# A helical minibinder against a DUF2795 domain

The site on this DUF2795 domain-containing protein from a Chloroflexota bacterium posed a mixed chemical problem. Arginines and aspartates lay among exposed methionine and phenylalanine side chains, around a glycine-rich loop whose main polar handles were backbone atoms. A binder had to cover the greasy patches while accommodating the charges beside them.

Target sequence: MVIHAGKADYRSAFAGLEFPASKIEVVRRSRMQGGIDREVFAVLDSIPNRSYRRMEELEEAVRSVYVARGEPAEELPV

Starting binder, 92 residues: MSKKEKELLKKIIIYFEEVEEKVRKKIKDPAAFNDIYFLINARMAGKIKLKELTKAILNFYEYLKNGKGKKKVKKSDLEKFDEIFEILKELE

Co-folded model of the target and the binder:
Amino acid sequence: MVIHAGKADYRSAFAGLEFPASKIEVVRRSRMQGGIDREVFAVLDSIPNRSYRRMEELEEAVRSVYVARGEPAEELPV
Amino acid sequence: MSKKEKELLKKIIIYFEEVEEKVRKKIKDPAAFNDIYFLINARMAGKIKLKELTKAILNFYEYLKNGKGKKKVKKSDLEKFDEIFEILKELE
Repeated sequence: MVIHAGKADYRSAFAGLEFPASKIEVVRRSRMQGGIDREVFAVLDSIPNRSYRRMEELEEAVRSVYVARGEPAEELPV
Repeated sequence: MSKKEKELLKKIIIYFEEVEEKVRKKIKDPAAFNDIYFLINARMAGKIKLKELTKAILNFYEYLKNGKGKKKVKKSDLEKFDEIFEILKELE
């Protein structure tokens, strides 16, 4: 499996996001940014359906999606 | 791309979110909605032509109408496509 999204893709996807943020708000924010890598949409669709209190919680959820898909933890874009 | 076009594309995203809410438990592959969001997003960035987006949306509409998922997709589940098609016409 190959990671195509980079740190910049997630920075763009989360730009202007205010916390606390629900999964729905995170996903909608990313869809509205323009130019976001397809992988970001798939990953964000997979995060747990909960409220995220701060950016670090959201990034941990993203990392957990990648790890669950078999990606090495040291090569993740978040 | 103009501010007006970007706002119209954002309305299309919202309408697709409404369609997805109505059909995601009825269709075989609800992850297919991510492809549509990606293509709208790509259009917002000027990476594809409007004609390419329009064709993909029409094909997706047919996929949803004819899909063989867990439950039948009703015509009323897809009513927001009327609004989506009006916006696409306005964009051309």

All structures and binding effects described here were predicted by computation, and none was measured.

In the starting model, binder helix 1 laid K10, I13 and I14 against target M32. Its E17 formed salt bridges with target R28 and R31, E20 with target R31, and R24 with target D45. On binder helix 2, N34, D35, Y37 and F38 spanned target R31, R38 and F41, while N41 and M44 met the loop that begins at target G34. Each mutant was made from the baseline, the best design up to that point, and compared with it.

## The glycine loop and the helix 1 face

The first mutant combined I14L and N41Y and was a much poorer predicted binder. No reliable bound arrangement emerged. Binder I14 had rested on target M32, and N41 had hydrogen-bonded to the backbone of target R31, G35 and I36. Replacing a small amide with an aromatic ring was the more drastic change, but the pair could not settle which substitution was responsible.

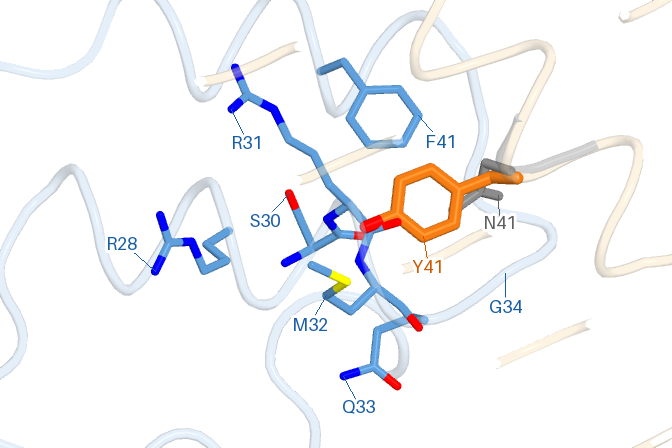
N41Y laid onto the earlier pose, with the old side chain gray, the new one orange and target residues, including R31, G34 and F41, blue. In every panel, a dashed line is a polar contact in that particular model; the text follows the consensus of the predictions, so the two can differ.

With I13V and K28S together, predicted affinity increased. Valine kept the isoleucine's contacts with target R31 and M32, while binder position 28, in a loop, made no lasting contact as either lysine or serine. Binder N41 also stopped packing against target G35. These contacts did not explain the gain, and neither substitution could be credited alone. Both entered the baseline.

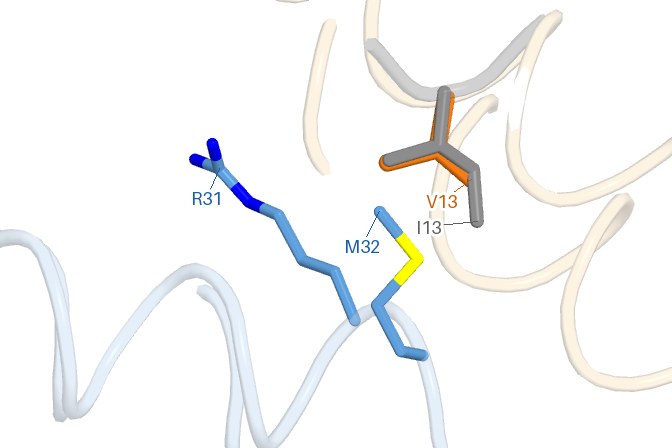
I13V beside target R31 and M32.

E20Q, on helix 1, made the modelled interaction much stronger. The glutamate had formed a salt bridge with target R31, but had also sat close to the like charge of target D45. Glutamine merely grazed R31, and binder E17 gained packing against target R28. Relief from repulsion may have been worth more than the lost ion pair. Q20 was carried forward.

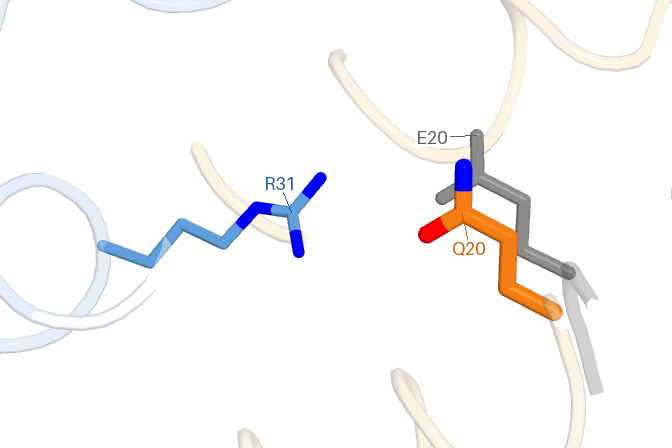
E20Q next to target R31.

N41Y on its own was predicted to be strongly deleterious, and the model found no convincing complex. In the baseline, this asparagine hydrogen-bonded to the backbone of target R31, G34, G35 and I36, and packed against the loop and target F41. A compact amide can both donate and accept hydrogen bonds close to a main chain. Tyrosine probably lacked both the geometry and the room to do so, which could also account for the first mutant's result.

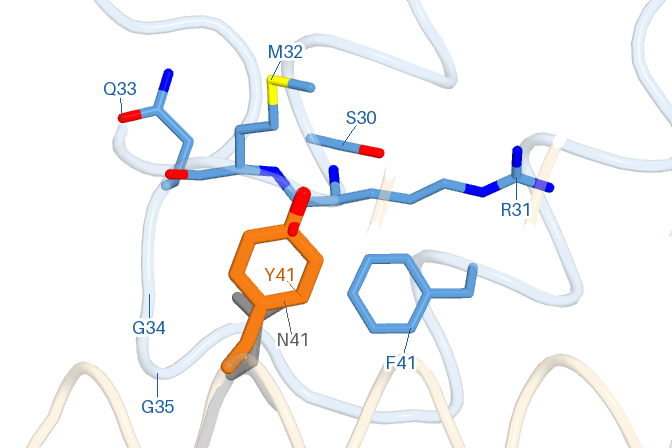
N41Y superposed on the earlier pose, near target S30 through G35 and F41.

## The nonpolar surfaces around target M32 and F41

Pairing K6Q with F38W sharply decreased predicted affinity. Binder K6 had only brushed target M32 and Q33, and glutamine lost even that. Tryptophan kept the phenylalanine's contact with target R38 and reached target F41, but binder Y37 came off F41, E17 stopped packing on target R28, and N41 lost its hydrogen bond to the target R31 backbone. The larger ring may have displaced its neighbours, although K6Q could not be excluded as a cause.

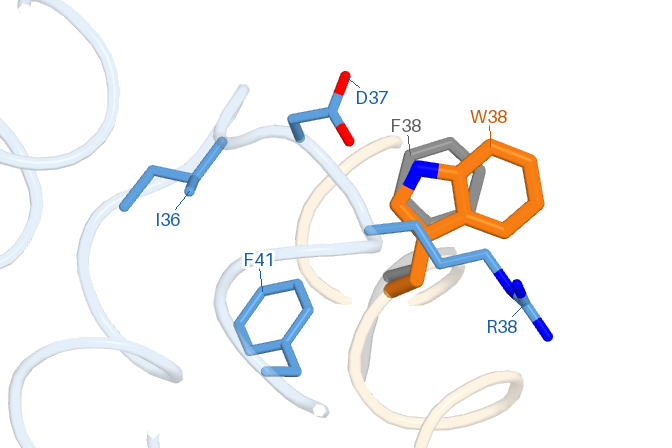
F38W with target I36, D37, R38 and F41.

For I14W with M44S, the modelled interaction became far weaker, with no dependable docking. Binder I14 had covered target R28 and M32, and M44 had covered target M32 and G34. One substitution added bulk beside the target methionine while the other removed nonpolar surface, and either might have spoiled the fit.

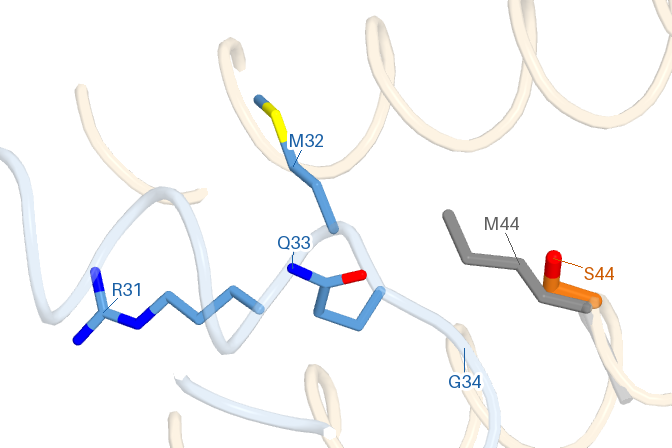
M44S placed on the earlier pose, beside target R31, M32, Q33 and G34.

I14L alone gave a better predicted binder. Leucine touched the same target residues as isoleucine, R28 and M32, while binder E17 lost its packing on target R31 but kept the salt bridge. The contacts offered no clear reason for the gain, though leucine's different branching and greater helix propensity could have helped. L14 joined the baseline, and the first mutant's loss now pointed more firmly to N41Y.

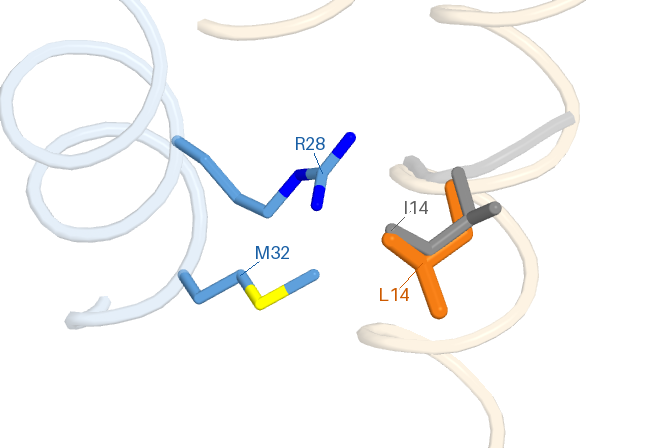
I14L against target R28 and M32.

Y37F, on helix 2, was predicted to be highly deleterious. Tyrosine had packed against target R31 and F41, whereas phenylalanine retained only R31, and binder F38 picked up the F41 contact. Binder N41 lost its hydrogen bond to target G34 and its packing on G35. No hydrogen bond had been identified for the tyrosine hydroxyl, so its role was uncertain, but it may have helped seat the ring and, through it, the helix.

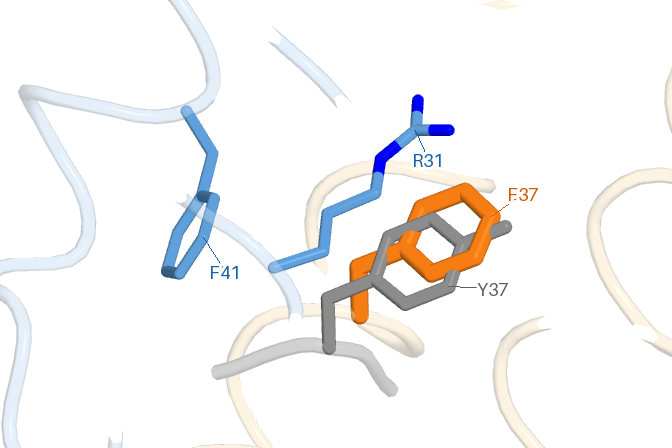
Y37F with target R31 and F41.

## The outer helices and the surroundings of target R31

L58K left predicted affinity essentially unchanged. This helix 3 position had no steady contact with the target as leucine or lysine, which probably explained why a new charge was tolerated. The baseline kept its leucine.

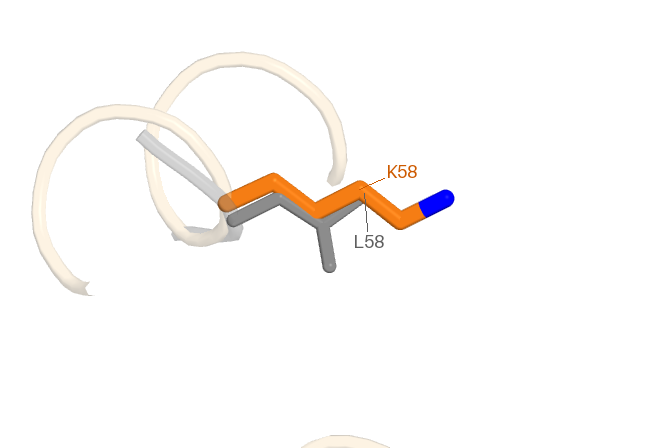
L58K, with no target residue close enough to be drawn.

The mutant carrying K25I and Y37F was a far poorer predicted binder. Binder position 25, on helix 1, stayed clear of the target with either side chain. F37 again lost target F41 as binder F38 gained it, and N41 again lost its G34 hydrogen bond and G35 packing on the target loop, this time adding a bond to the target S30 backbone. Y37F had caused a large loss by itself, so there was no need to invoke K25I.

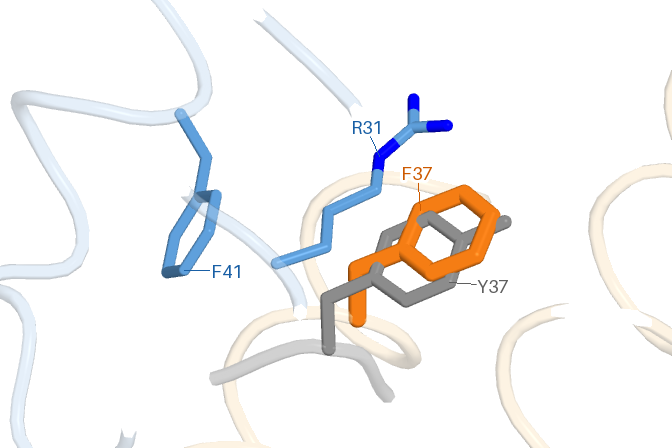
Y37F alongside target R31 and F41.

Q20E restored the original glutamate, and the modelled interaction became much weaker. The salt bridge did not return: like glutamine, glutamate only grazed target R31. Binder Y37 gave way to F38 on target F41, and N41 lost its hydrogen bond to target G34 and its packing on G35. The neutral amide had now been favored in both directions, although no close approach to target D45 was noted this time, leaving repulsion a plausible but unconfirmed explanation.

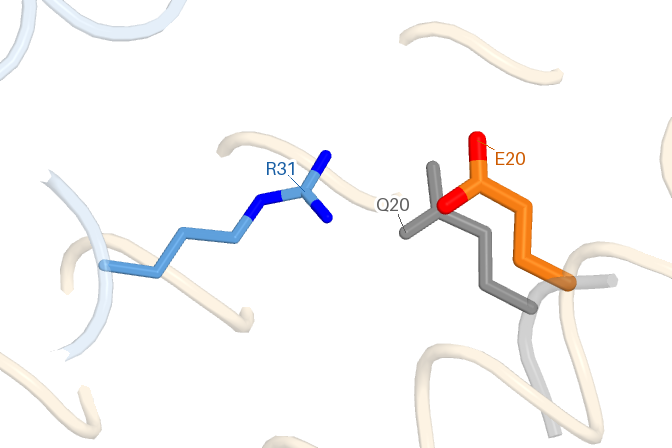
Q20E near target R31.

K75E was predicted to be neutral. Neither side chain at this helix 4 position engaged the target, so the charge reversal was presumably too remote to matter. It was not retained.

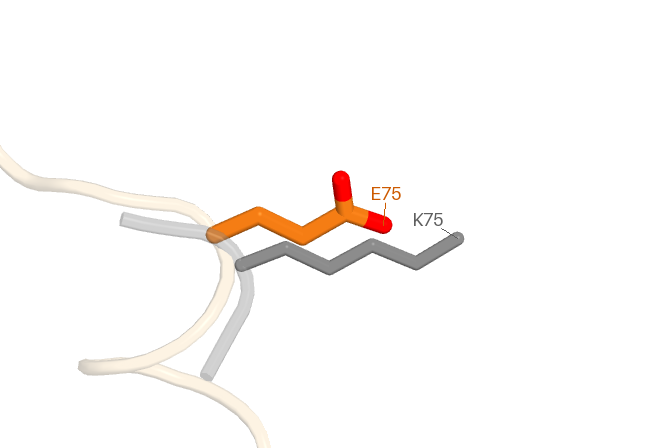
K75E, with no target residue within drawing range.

## The flanks of target M32 and the binder's helix 4

Predicted affinity decreased with L14E. Leucine had packed against target R28 and M32, but glutamate kept only M32 and formed no salt bridge with the arginine. Binder E17 regained packing on target R31, which did not compensate. The position seemed to suit a hydrocarbon lying along the arginine's aliphatic stem better than a counter-charge.

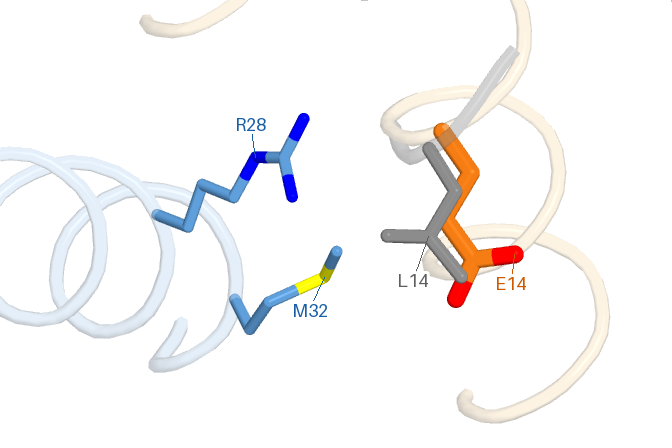
L14E beside target R28 and M32.

M44S by itself produced a much poorer predicted binder, for which no trustworthy complex was obtained. The long, flexible binder methionine had lain across target M32 and G34, and serine was probably too short and polar to cover them. This substitution was enough to account for the earlier result with I14W, leaving the effect of that tryptophan unknown.

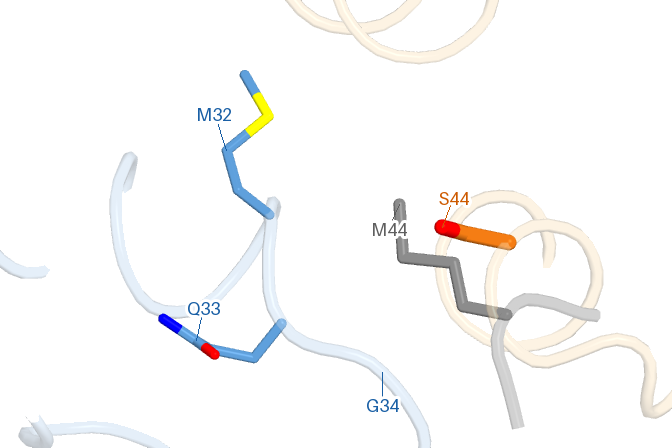
M44S overlaid on the earlier pose, with target M32, Q33 and G34.

E79K, on helix 4, made no appreciable difference to the modelled interaction. As at binder position 75, neither charge made persistent contact with the target, and the baseline stayed as it was.

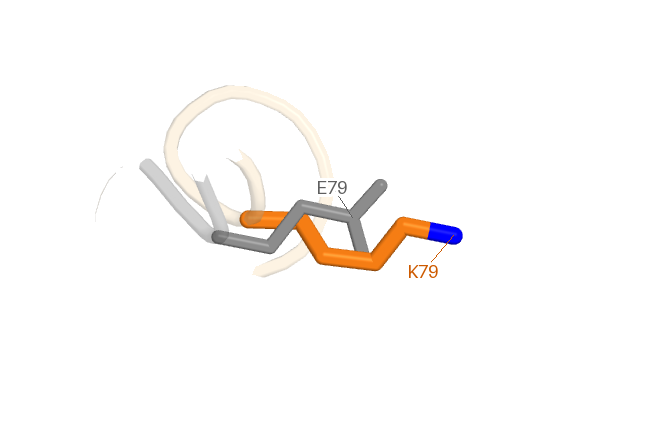
E79K, with no target residue near enough to show.

## The arginine patches and their neighbours

A31E together with Y37F was predicted to be strongly deleterious. The backbone of binder A31 had hydrogen-bonded to target R38, but glutamate hardly touched that arginine despite its opposite charge. F37 once more ceded target F41 to binder F38. Binder N34 lost its hydrogen bond to target D45, and N41 lost those to the target R31 and G34 backbone. Since Y37F was already so costly, the contribution of A31E could not be separated.

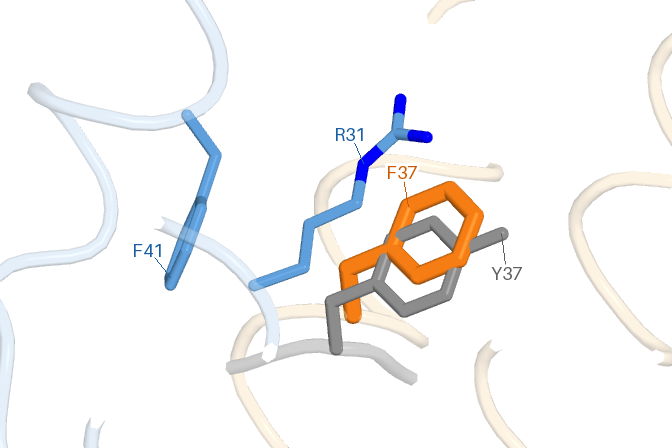
Y37F shown with target R31 and F41.

With E17R, predicted affinity fell steeply and the binder no longer had a well-defined placement. Binder E17 had packed against target R28 and formed salt bridges with both R28 and R31. Arginine removed those ion pairs and presumably brought positive charge into an already positive patch.

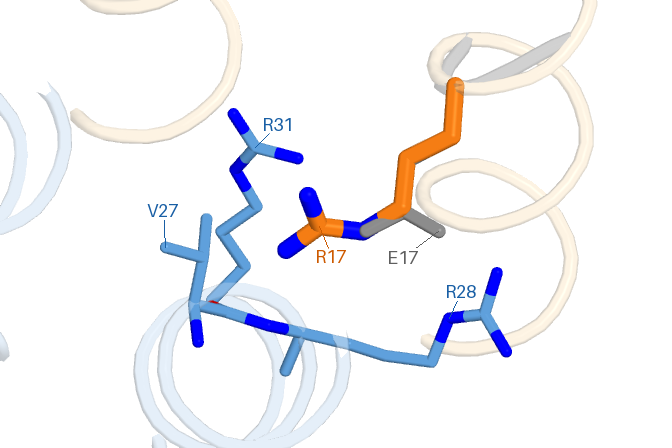
E17R set onto the earlier pose, near target V27, R28 and R31.

K10P greatly weakened the modelled interaction. Proline still touched target M32, as lysine had, but binder Y37 left target F41, F38 moved onto it, and N41 lost its hydrogen bonds to the target R31 and G34 backbone. Lacking an amide hydrogen, proline may have distorted helix 1 and so shifted how helix 2 met the target.

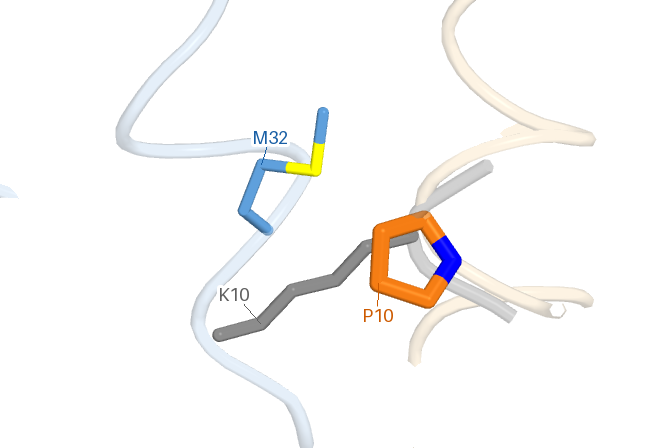
K10P against target M32.

Y37K yielded a far poorer predicted binder, with no credible bound pose. Lysine removed the ring that had packed against target R31 and F41, and would have put a positive charge beside the arginine. Taken with Y37F, this suggested that both the ring and its hydroxyl mattered.

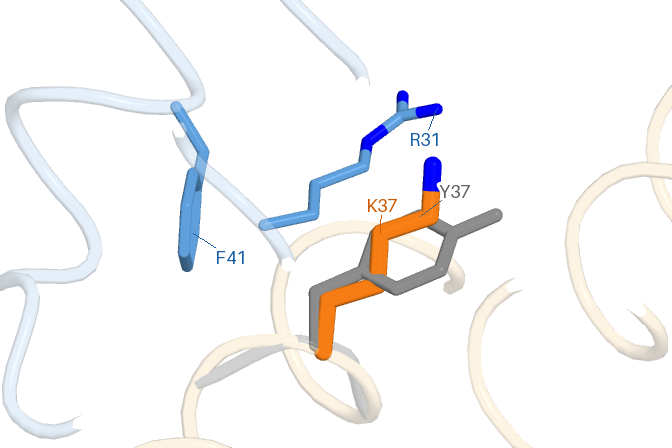
Y37K mapped onto the earlier pose, with target R31 and F41.

## What the site asks of a binder

The best design carried I13V, I14L, E20Q and K28S. It was a much better predicted binder than the start, with a confidently modelled interface.

Final binder: MSKKEKELLKKIVLYFEEVQEKVRKKISDPAAFNDIYFLINARMAGKIKLKELTKAILNFYEYLKNGKGKKKVKKSDLEKFDEIFEILKELE

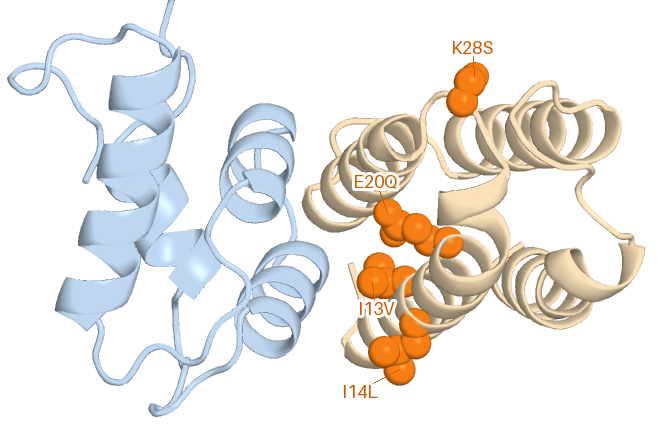
The final complex, with the target pale blue, the binder pale orange and the side chains that differ from the start as orange spheres.

On binder helix 2, the predictions favored an asparagine at 41 to hydrogen-bond to the target loop's backbone, a tyrosine at 37 across target R31 and F41, and a long nonpolar methionine at 44 over target M32 and G34. Binder A31, N34, D35 and F38 completed this face around target R38, with N34 also reaching target D45, although none was tested singly.

On helix 1, they favored modest aliphatic side chains around target M32, with leucine at 14 and valine accommodated at 13. They also favored a glutamate at 17 between target R28 and R31, but a neutral glutamine at 20, so a nearby arginine was not reason enough to add an acid.

The changes to avoid were tyrosine at 41, serine at 44, phenylalanine or lysine at 37, arginine at 17, glutamate at 14 or 20, and proline at 10. The charge changes tried on helices 3 and 4, away from the target, were predicted to matter little.